# Designing a nanobody against a Paenibacillus DNA ligase

The target is an ATP-dependent DNA ligase from Paenibacillus, possibly a single domain of it: MKIKNFKTIDAIILGYRTEPQFGLVLGLHFKTVRYKPVGIVEFGFRVDDKRAFLEIAKQIQTRIDKKTYWIEPMLCCQIQYLERTDQHQLRTTIFKGFLFDKDPENCYWTY

The starting binder is this nanobody, numbered sequentially along its chain: QVQLVESGGGLVQAGGSLRLSCAASGLTSSIYSSGWFRQAPGKEREFVAAILGGRLTLYADSVKGRFTISRDNSKNTQYLQMNSLKPEDTAVYYCAAASSGLGLGAGSFDYWGQGTQVTVSS

Predicted complex (target, then binder):
């Protein structure tokens, strides 16, 4: 029997990608580095999540770098994930919702 | 039932200022997002400004630096301070509110006011 032991974490939205599919670039704070990219979430969005996010994101875009549209790190989200890698990346991520009232300064990589 | 009522519109010369108010009544839950939209004759309603949750404040590019949205939760009232007004700001301004949900499109807001006319003369 396969046991799925998903965990949750509140992450900062650092940017997004639209190709090959919509995804959010997630960030967290570590002891020695702030706003570190820790993965991309591409699943779990409701029908209107993508449109709603893009309306917000275009107001706070800072730069475009290859495939990534970077934004002001002002918006957080709740993420489910299955595991963490040795390179501090979140894998098998699922978007659970935006957290408008979460302070991005309080999104830490926690054990 | 929630009712939103705008006030503060009027006629003003270019370069002038107006402050719009929007009072909410009949609330049964917290307002999660507050917004202002506008519609000029013959044009679609467009986003002006929003407060999403308690932290994120957003503006359309055309009004950044000139308009300021704010909210007084103790009075269930939101405001739009409009400075350095231009003739192209002429429109009916609508306040909007959502008790949940996301986004800046008109379909993302549950409650709407009747609108208040702002006319900016050259």
């Amino acid at each position: 029997m396969k046991i799925k032991n998903f965990k949750t974490i509140d992450a900062i939205i650092l940017g997004y990608r639209t190709e090959p599919q919509f995804g959010l670039v997630l960030g967290l704070h570590f002891k020695t580095v702030r706003y570190k990219p820790v993965g991309i979430v591409e699943f779990g969005f409701r029908v209107d999540d993508k449109r709603a996010f893009l309306e917000i994101a275009k107001q706070i875009q800072t730069r475009i770098d290859k495939k990534t549209y970077w934004i002001e790190p002002m918006l957080c989200c709740q993420i489910q994930y299955l595991e963490r890698t040795d390179q501090h990346q979140l894998r098998t991520t699922i978007f659970k919702g935006f957290l408008f009232d979460k302070d991005p300064e309080n999104c830490y990589w926690t054990y | 039932q929630v009712q939103l009522v705008e006030s503060g519109g009027g006629l003003v010369q270019a370069g002038g200022s107006l402050r719009l108010s929007c009072a909410a009544s009949g609330l049964t839950s917290s307002i999660y997002s507050s917004g202002w939209f506008r519609q000029a004759p013959g044009k679609e309603r467009e986003f002006v400004a929003a407060i999403l949750g308690g932290r994120l404040t957003l503006y359309a590019d055309s009004v950044k630096g000139r308009f300021t949205i704010s909210r007084d939760n103790s009075k269930n009232t939101q405001y739009l301070q409009m400075n350095s007004l231009k003739p192209e700001d002429t429109a009916v301004y609508y306040c909007a509110a959502a008790s949940s949900g996301l986004g800046l499109g008109a379909g993302s807001f549950d409650y709407w006011g009747q609108g208040t006319q702002v006319t900016v003369s050259s």

Every structure and outcome here is a computed prediction, not a laboratory measurement.

## The binder's CDR loops

Do G to R at position 105 and G to R at position 107 strengthen the binder's predicted hold? In CDR3, the backbone of G105 hydrogen-bonds to target E55, while G107 has no stable contact.

Result: No, predicted binding weakens, and the parent sequence stays. The variant cannot be placed reliably on the target, so contacts offer no explanation.

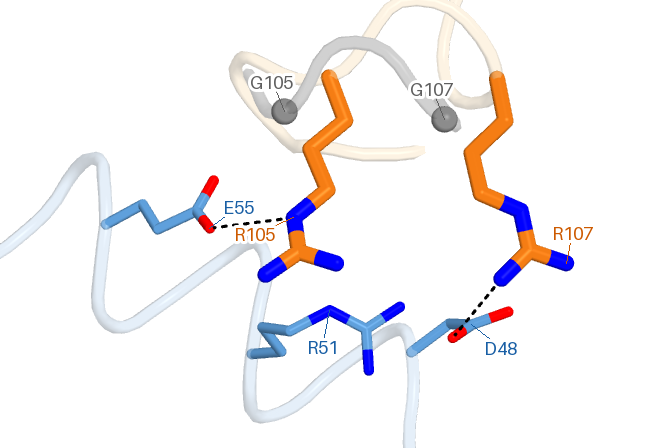
G to R at 105 and 107 near target D48, R51 and E55, with old side chains gray, new ones orange and target residues blue. Here and below, any dashes link polar atoms that lie close in one sampled model; the discussion ignores those that don't recur across predictions.

Are I to L at position 31 and S to T at position 34 tolerated without loss of predicted affinity? Neither CDR1 residue touches the target consistently.

Result: No, predicted affinity is lost, and both edits are discarded. The binding geometry becomes uncertain. Residues outside the interface may still help shape a loop.

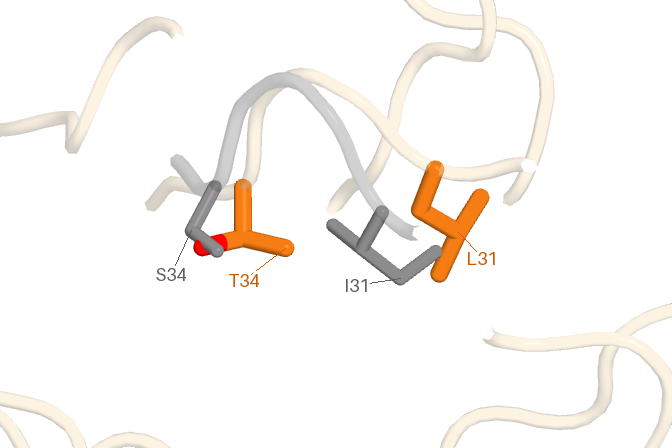
I to L at 31 and S to T at 34, overlaid on the earlier pose, with no target residue close enough to draw.

Assume L to I at position 56 and Y to R at position 59 are introduced. Is binding predicted to drop? In CDR2, L56 rests against target M74 and Y59 grazes target Q59.

Result: Yes, it is predicted to drop, so the parent sequence stands. No dependable complex emerges, and the loss cannot be assigned to either edit.

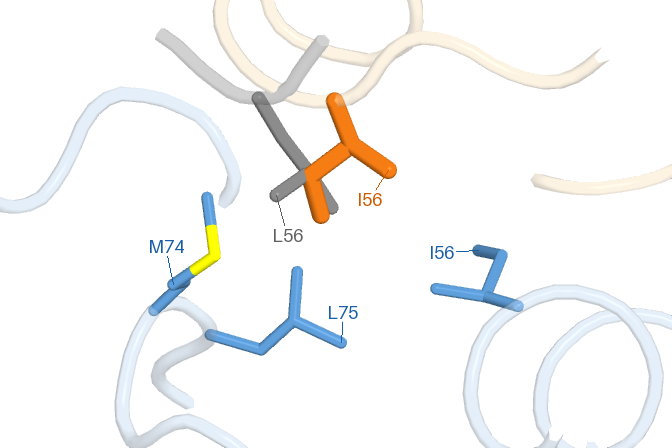
L to I at binder position 56, with target I56, M74 and L75.

Would you keep a variant with S to V at position 33 and Y to M at position 59? S33 in CDR1 has no lasting contact, and Y59 only brushes target Q59.

Result: Drop it; predicted binding suffers. Its placement is again uncertain, leaving the cause unclear.

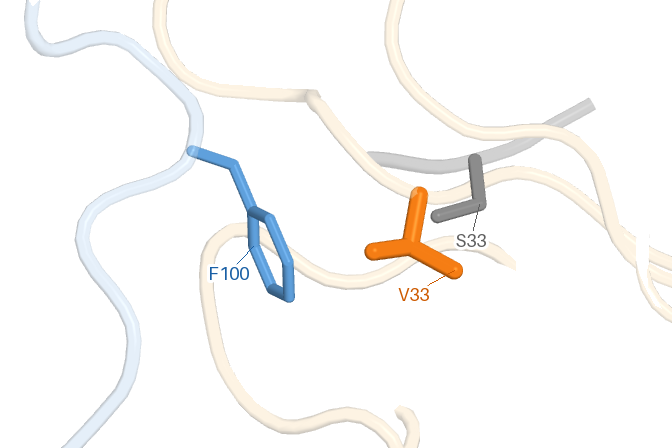
S to V at 33, with target F100.

## The charged rim and hydrophobic center

Is a variant with Y to K at position 32, L to I at position 52 and G to R at position 105 a predicted gain, loss or neutral? Y32 lies against target F100, L52 against target I56 and F100, and G105 hydrogen-bonds to target E55 through its backbone.

Result: A large predicted gain, and this becomes the parent sequence. K32 keeps the F100 contact and adds a salt bridge to target D101, while I52 keeps both of leucine's partners. R105 forms a salt bridge with E55 and leans on target R51 despite their like charges. Binder L56 now reaches target I60 and binder L102 reaches target F53, although binder R55 loses its D101 contact and its salt bridge to target D103.

Pairing with acids on either side of the hydrophobic patch plausibly helps, but no edit earns the credit alone. R105 also appeared in the first, weaker variant, so its context seems to matter.

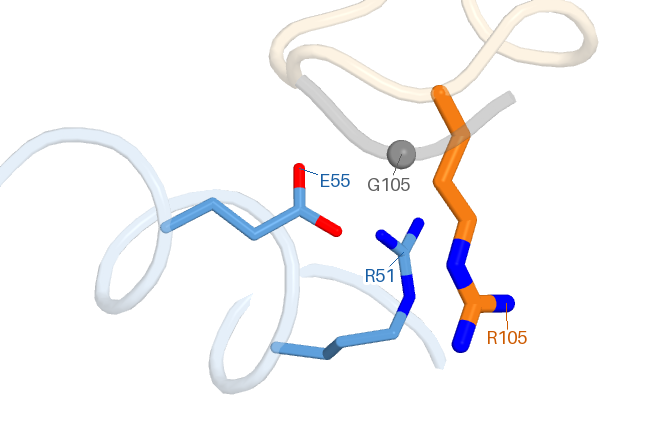
G to R at 105, with target R51 and E55.

Rate R to E at position 55, L to G at position 102 and L to E at position 104: helps, hurts or neutral? R55 hydrogen-bonds to the backbone of target K102. L102 nestles among target A52, F53, I56, F98 and F100. L104 touches target I56 and makes a backbone hydrogen bond to target E55.

Result: Hurts, with a large predicted loss, and the edits are rejected. No trustworthy pose is found. Glycine probably leaves the hydrophobic center unfilled, while the glutamates bring negative charge toward acidic parts of the target.

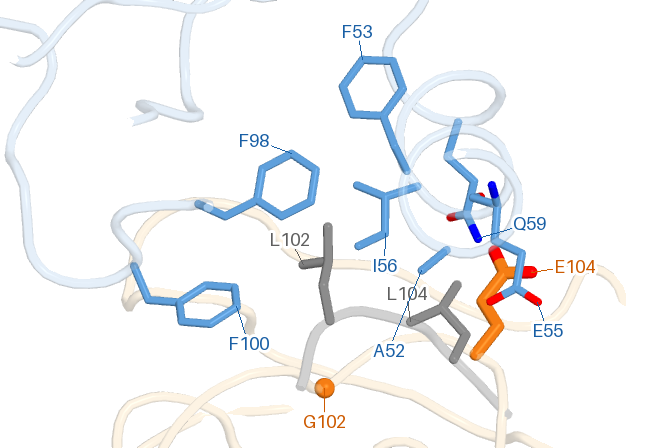
L to G at 102 and L to E at 104, overlaid on the earlier pose, with target A52, F53, E55, I56, Q59, F98 and F100.

Do K to L at position 32 and Y to H at position 59 strengthen predicted binding? K32 touches target F100 and pairs with target D101. Here the backbone of Y59 hydrogen-bonds to target Q59.

Result: No, predicted binding weakens, and the parent sequence is retained. L32 still meets F100 but has no charge to offer D101. H59 only skims Q59, and binder L102 loses target F53. The missing salt bridge is a likely contributor.

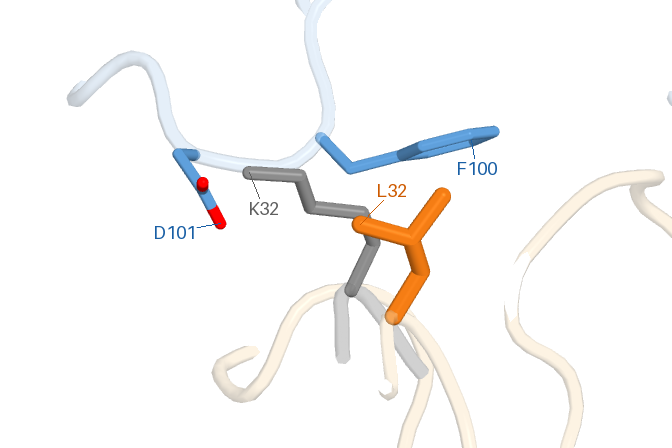
K to L at 32, with target F100 and D101.

Are G to R at position 107 and S to D at position 108 tolerated without loss of predicted affinity? G107 has no regular partner, and S108 makes only glancing contact with target R51.

Result: Yes, predicted affinity even improves, and both edits enter the parent sequence. R107 forms a salt bridge with target D48, and D108 forms one with target R51. These apparently outweigh nearby like charges (R107 near R51, D108 near D48 and target E55) and the loss of binder L104's backbone hydrogen bond to E55.

R105 and R107 fared poorly together in the first variant. D108 may now balance them, though positions 32 and 52 also differ.

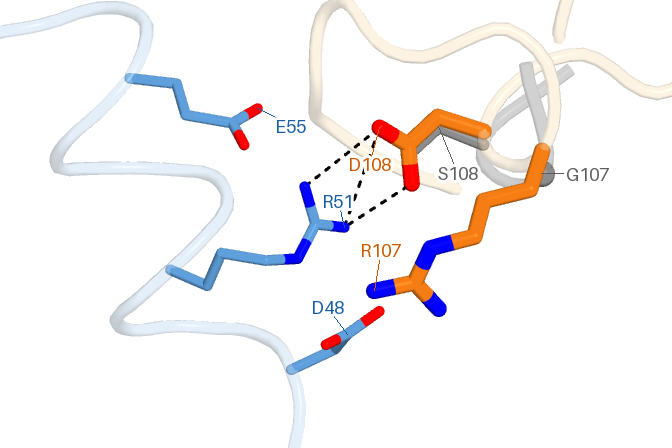
G to R at 107 and S to D at 108, with target D48, R51 and E55.

## CDR2 and the leucine contacts

Assume R to H at position 55, L to W at position 56 and G to L at position 103 are introduced. Is binding predicted to drop? R55 lies against target D103, and L56 against target I60, M74 and L75. G103 sits at the fringe of target A52, E55 and I56.

Result: Yes, it is predicted to drop sharply, so none is adopted. The variant has no reliable placement. Tryptophan and leucine may crowd spaces that suit smaller residues.

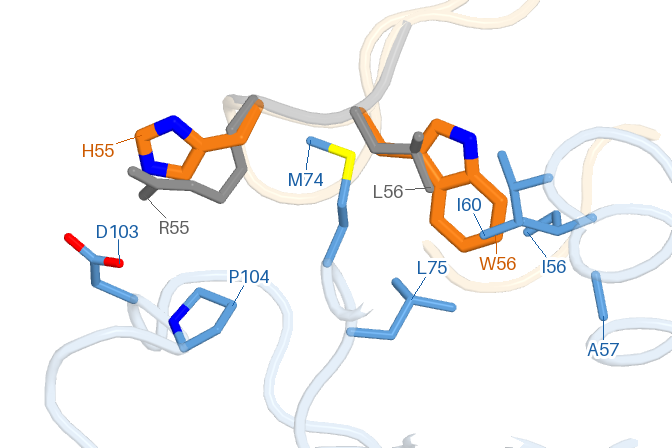
L to W at 56 and R to H at 55, overlaid on the earlier pose, with target I56, A57, I60, M74, L75, D103 and P104.

Would you keep a variant with R to Y at position 55 and L to V at position 56? R55 contacts target D103, while L56 spans target I60, M74 and L75.

Result: Drop it; predicted binding suffers badly. Y55 spreads over target D101, K102 and D103, and binder G54 gains a backbone-to-backbone hydrogen bond with target F100. However, the shorter V56 reaches only M74, and binder R107 loses its salt bridge to target D48. The new contacts seem a poor exchange for those lost.

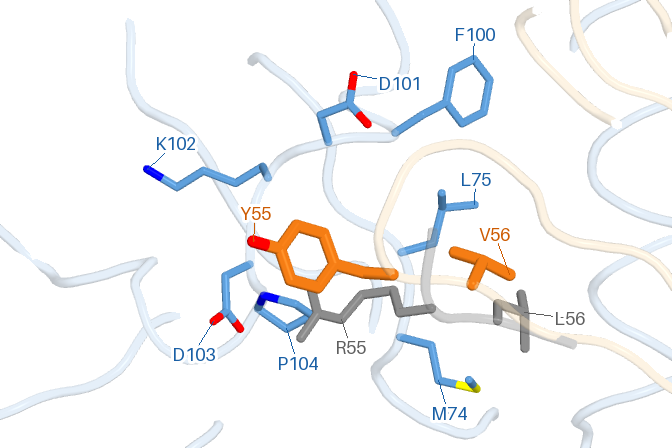
R to Y at 55 and L to V at 56, with target M74, L75, F100, D101, K102, D103 and P104.

Is a variant with L to K at position 104 and R to Y at position 107 a predicted gain, loss or neutral? L104 covers target I56, and R107 pairs with target D48 close to target R51.

Result: A predicted loss, leaving the parent sequence unchanged. K104 makes only faint contact with target E55 and Q59. Y107 rests on R51, which binder R105 no longer does. Giving up a hydrophobic contact and a salt bridge probably costs more than relieving the repulsion from R51 saves.

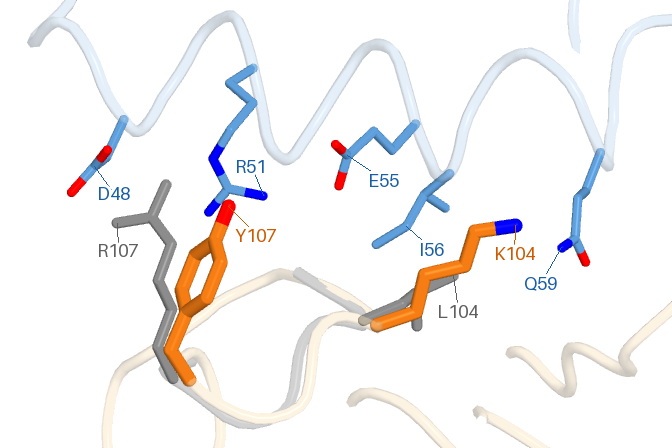
L to K at 104 and R to Y at 107, with target D48, R51, E55, I56 and Q59.

Rate L to G at position 56 and L to F at position 104: helps, hurts or neutral? L56 sits against target I60, M74 and L75, and L104 against target I56.

Result: Hurts, with a steep predicted decline, and the variant is set aside. Its pose is unresolved. Glycine removes a whole hydrophobic side chain, and phenylalanine may fit less well than leucine.

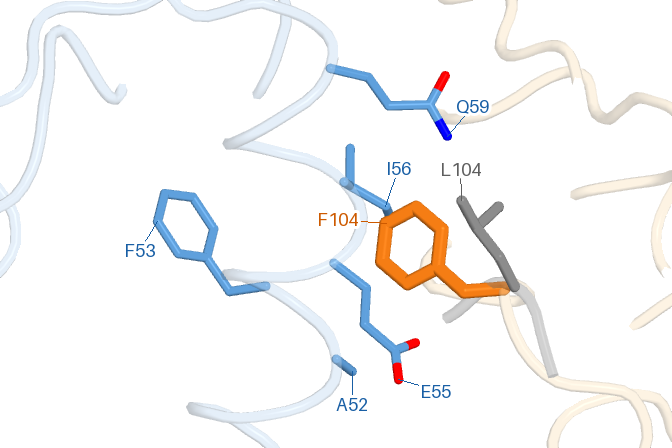
L to F at 104, overlaid on the earlier pose, with target A52, F53, E55, I56 and Q59.

Do K to R at position 32, G to L at position 53 and Y to G at position 59 strengthen predicted binding? K32 touches target F100 and bridges to target D101. G53 grazes F100, and Y59 grazes target Q59.

Result: No, predicted binding weakens, and the edits are dropped. The binder adopts a different pose: R32 touches D101 without a salt bridge, L53 meets target M74, and the G59 backbone hydrogen-bonds to target E55. Added bulk at 53 may force the shift, so this is not a clean comparison of arginine with lysine.

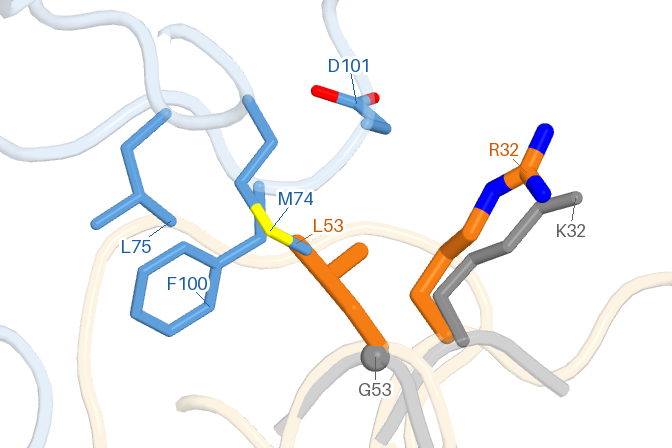
K to R at 32 and G to L at 53, with the old binder overlaid on the new pose beside target M74, L75, F100 and D101.

Are R to F at position 55 and L to Q at position 58 tolerated without loss of predicted affinity? R55 contacts target D103, and L58 lies across target I56 and Q59.

Result: No, much predicted affinity is lost, and the parent sequence stays. No convincing arrangement appears. The likely problem is putting a nonpolar ring beside an acidic loop and a polar amide beside a hydrophobic residue.

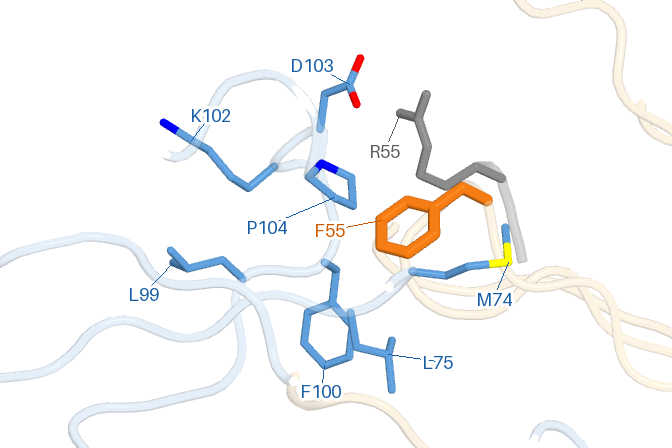
R to F at 55, overlaid on the earlier pose, with target M74, L75, L99, F100, K102, D103 and P104.

## Around target F100

Assume S to G at position 100 and G to R at position 101 are introduced. Is binding predicted to drop? Both CDR3 residues only brush target F100.

Result: No, it is predicted to rise, and this variant becomes the parent sequence. Binder G100 and R101 remain just as marginal to target F100, so the contacts do not explain the gain.

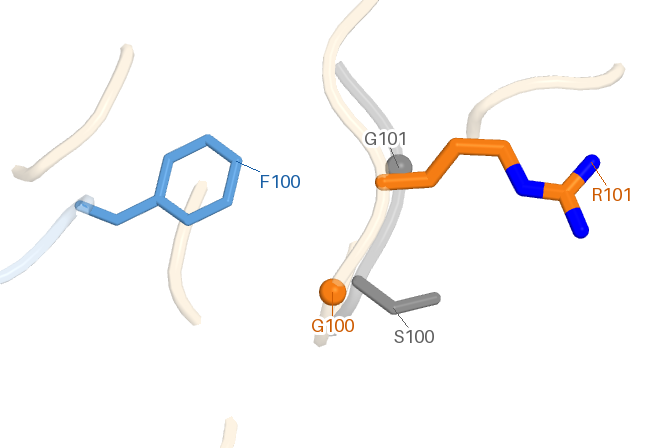
S to G at 100 and G to R at 101, with target F100.

Would you keep a variant with I to L at position 52 and Y to T at position 59? I52 rests on target F100, and Y59 lightly touches target Q59.

Result: Drop it; predicted binding suffers. L52 contacts target I56 instead of F100, and T59 stays peripheral. Binder R55 regains its salt bridge to target D103, but binder L102 loses target F53. That contact was also absent with the original L52, so isoleucine may help seat L102.

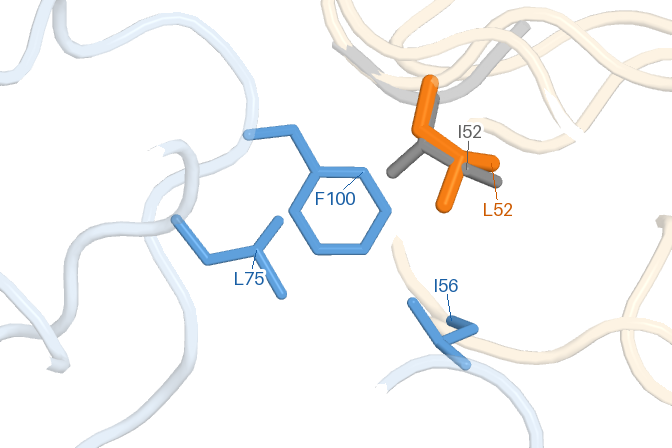
I to L at 52, with target I56, L75 and F100.

Is a variant with R to F at position 55, Y to N at position 59 and L to F at position 102 a predicted gain, loss or neutral? R55 hydrogen-bonds to the target K102 backbone and touches target P104. Y59 skims target Q59, and L102 sits among target A52, F53, I56, F98 and F100.

Result: A large predicted loss, and the edits are not kept. Binder F102 retains leucine's partners and adds target L75, and N59 stays marginal. F55 loses the hydrogen bond and only grazes its surroundings, while binder R105 no longer lies snugly against target E55. Every variant replacing R55 fares much worse, which makes that edit a suspect, though it is never tested alone.

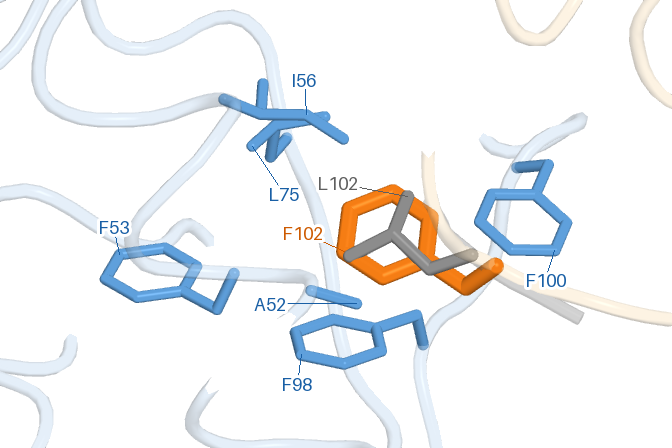
L to F at 102, with target A52, F53, I56, L75, F98 and F100.

## What this target favors

The best design carries K32, I52, G100, R101, R105, R107 and D108. It has a confidently modelled interface and is predicted to bind far better than the start: QVQLVESGGGLVQAGGSLRLSCAASGLTSSIKSSGWFRQAPGKEREFVAAIIGGRLTLYADSVKGRFTISRDNSKNTQYLQMNSLKPEDTAVYYCAAASGRLGLRARDFDYWGQGTQVTVSS

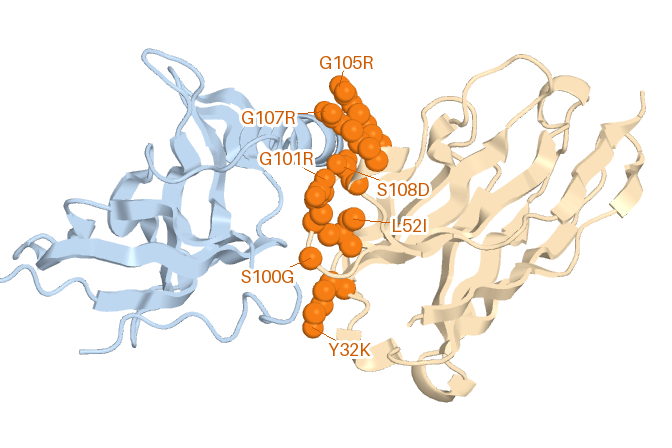
The final complex, with the target pale blue, the binder pale orange and side chains that differ from the start as orange spheres.

The predictions favor medium-sized aliphatic side chains at the center. Binder L102 sits among target A52, F53, I56, F98 and F100, and binder L56 covers target I60, M74 and L75. Binder L58 and L104 meet target I56, and binder I52 meets target F100.

At the rim, they favor complementary charges: binder K32 with target D101, R105 with target E55, R107 with target D48, and D108 with target R51. They also favor arginine at binder position 55, which hydrogen-bonds to the target K102 backbone. Binder G100 and R101 are favored as a pair, for reasons the contacts do not reveal.

The predictions argue against shrinking, enlarging or adding polarity to the contact leucines, adding bulk at binder G53 or G103, and replacing binder R55 or Y59. Because every variant combines edits, these preferences are inferences from recurring patterns and contacts.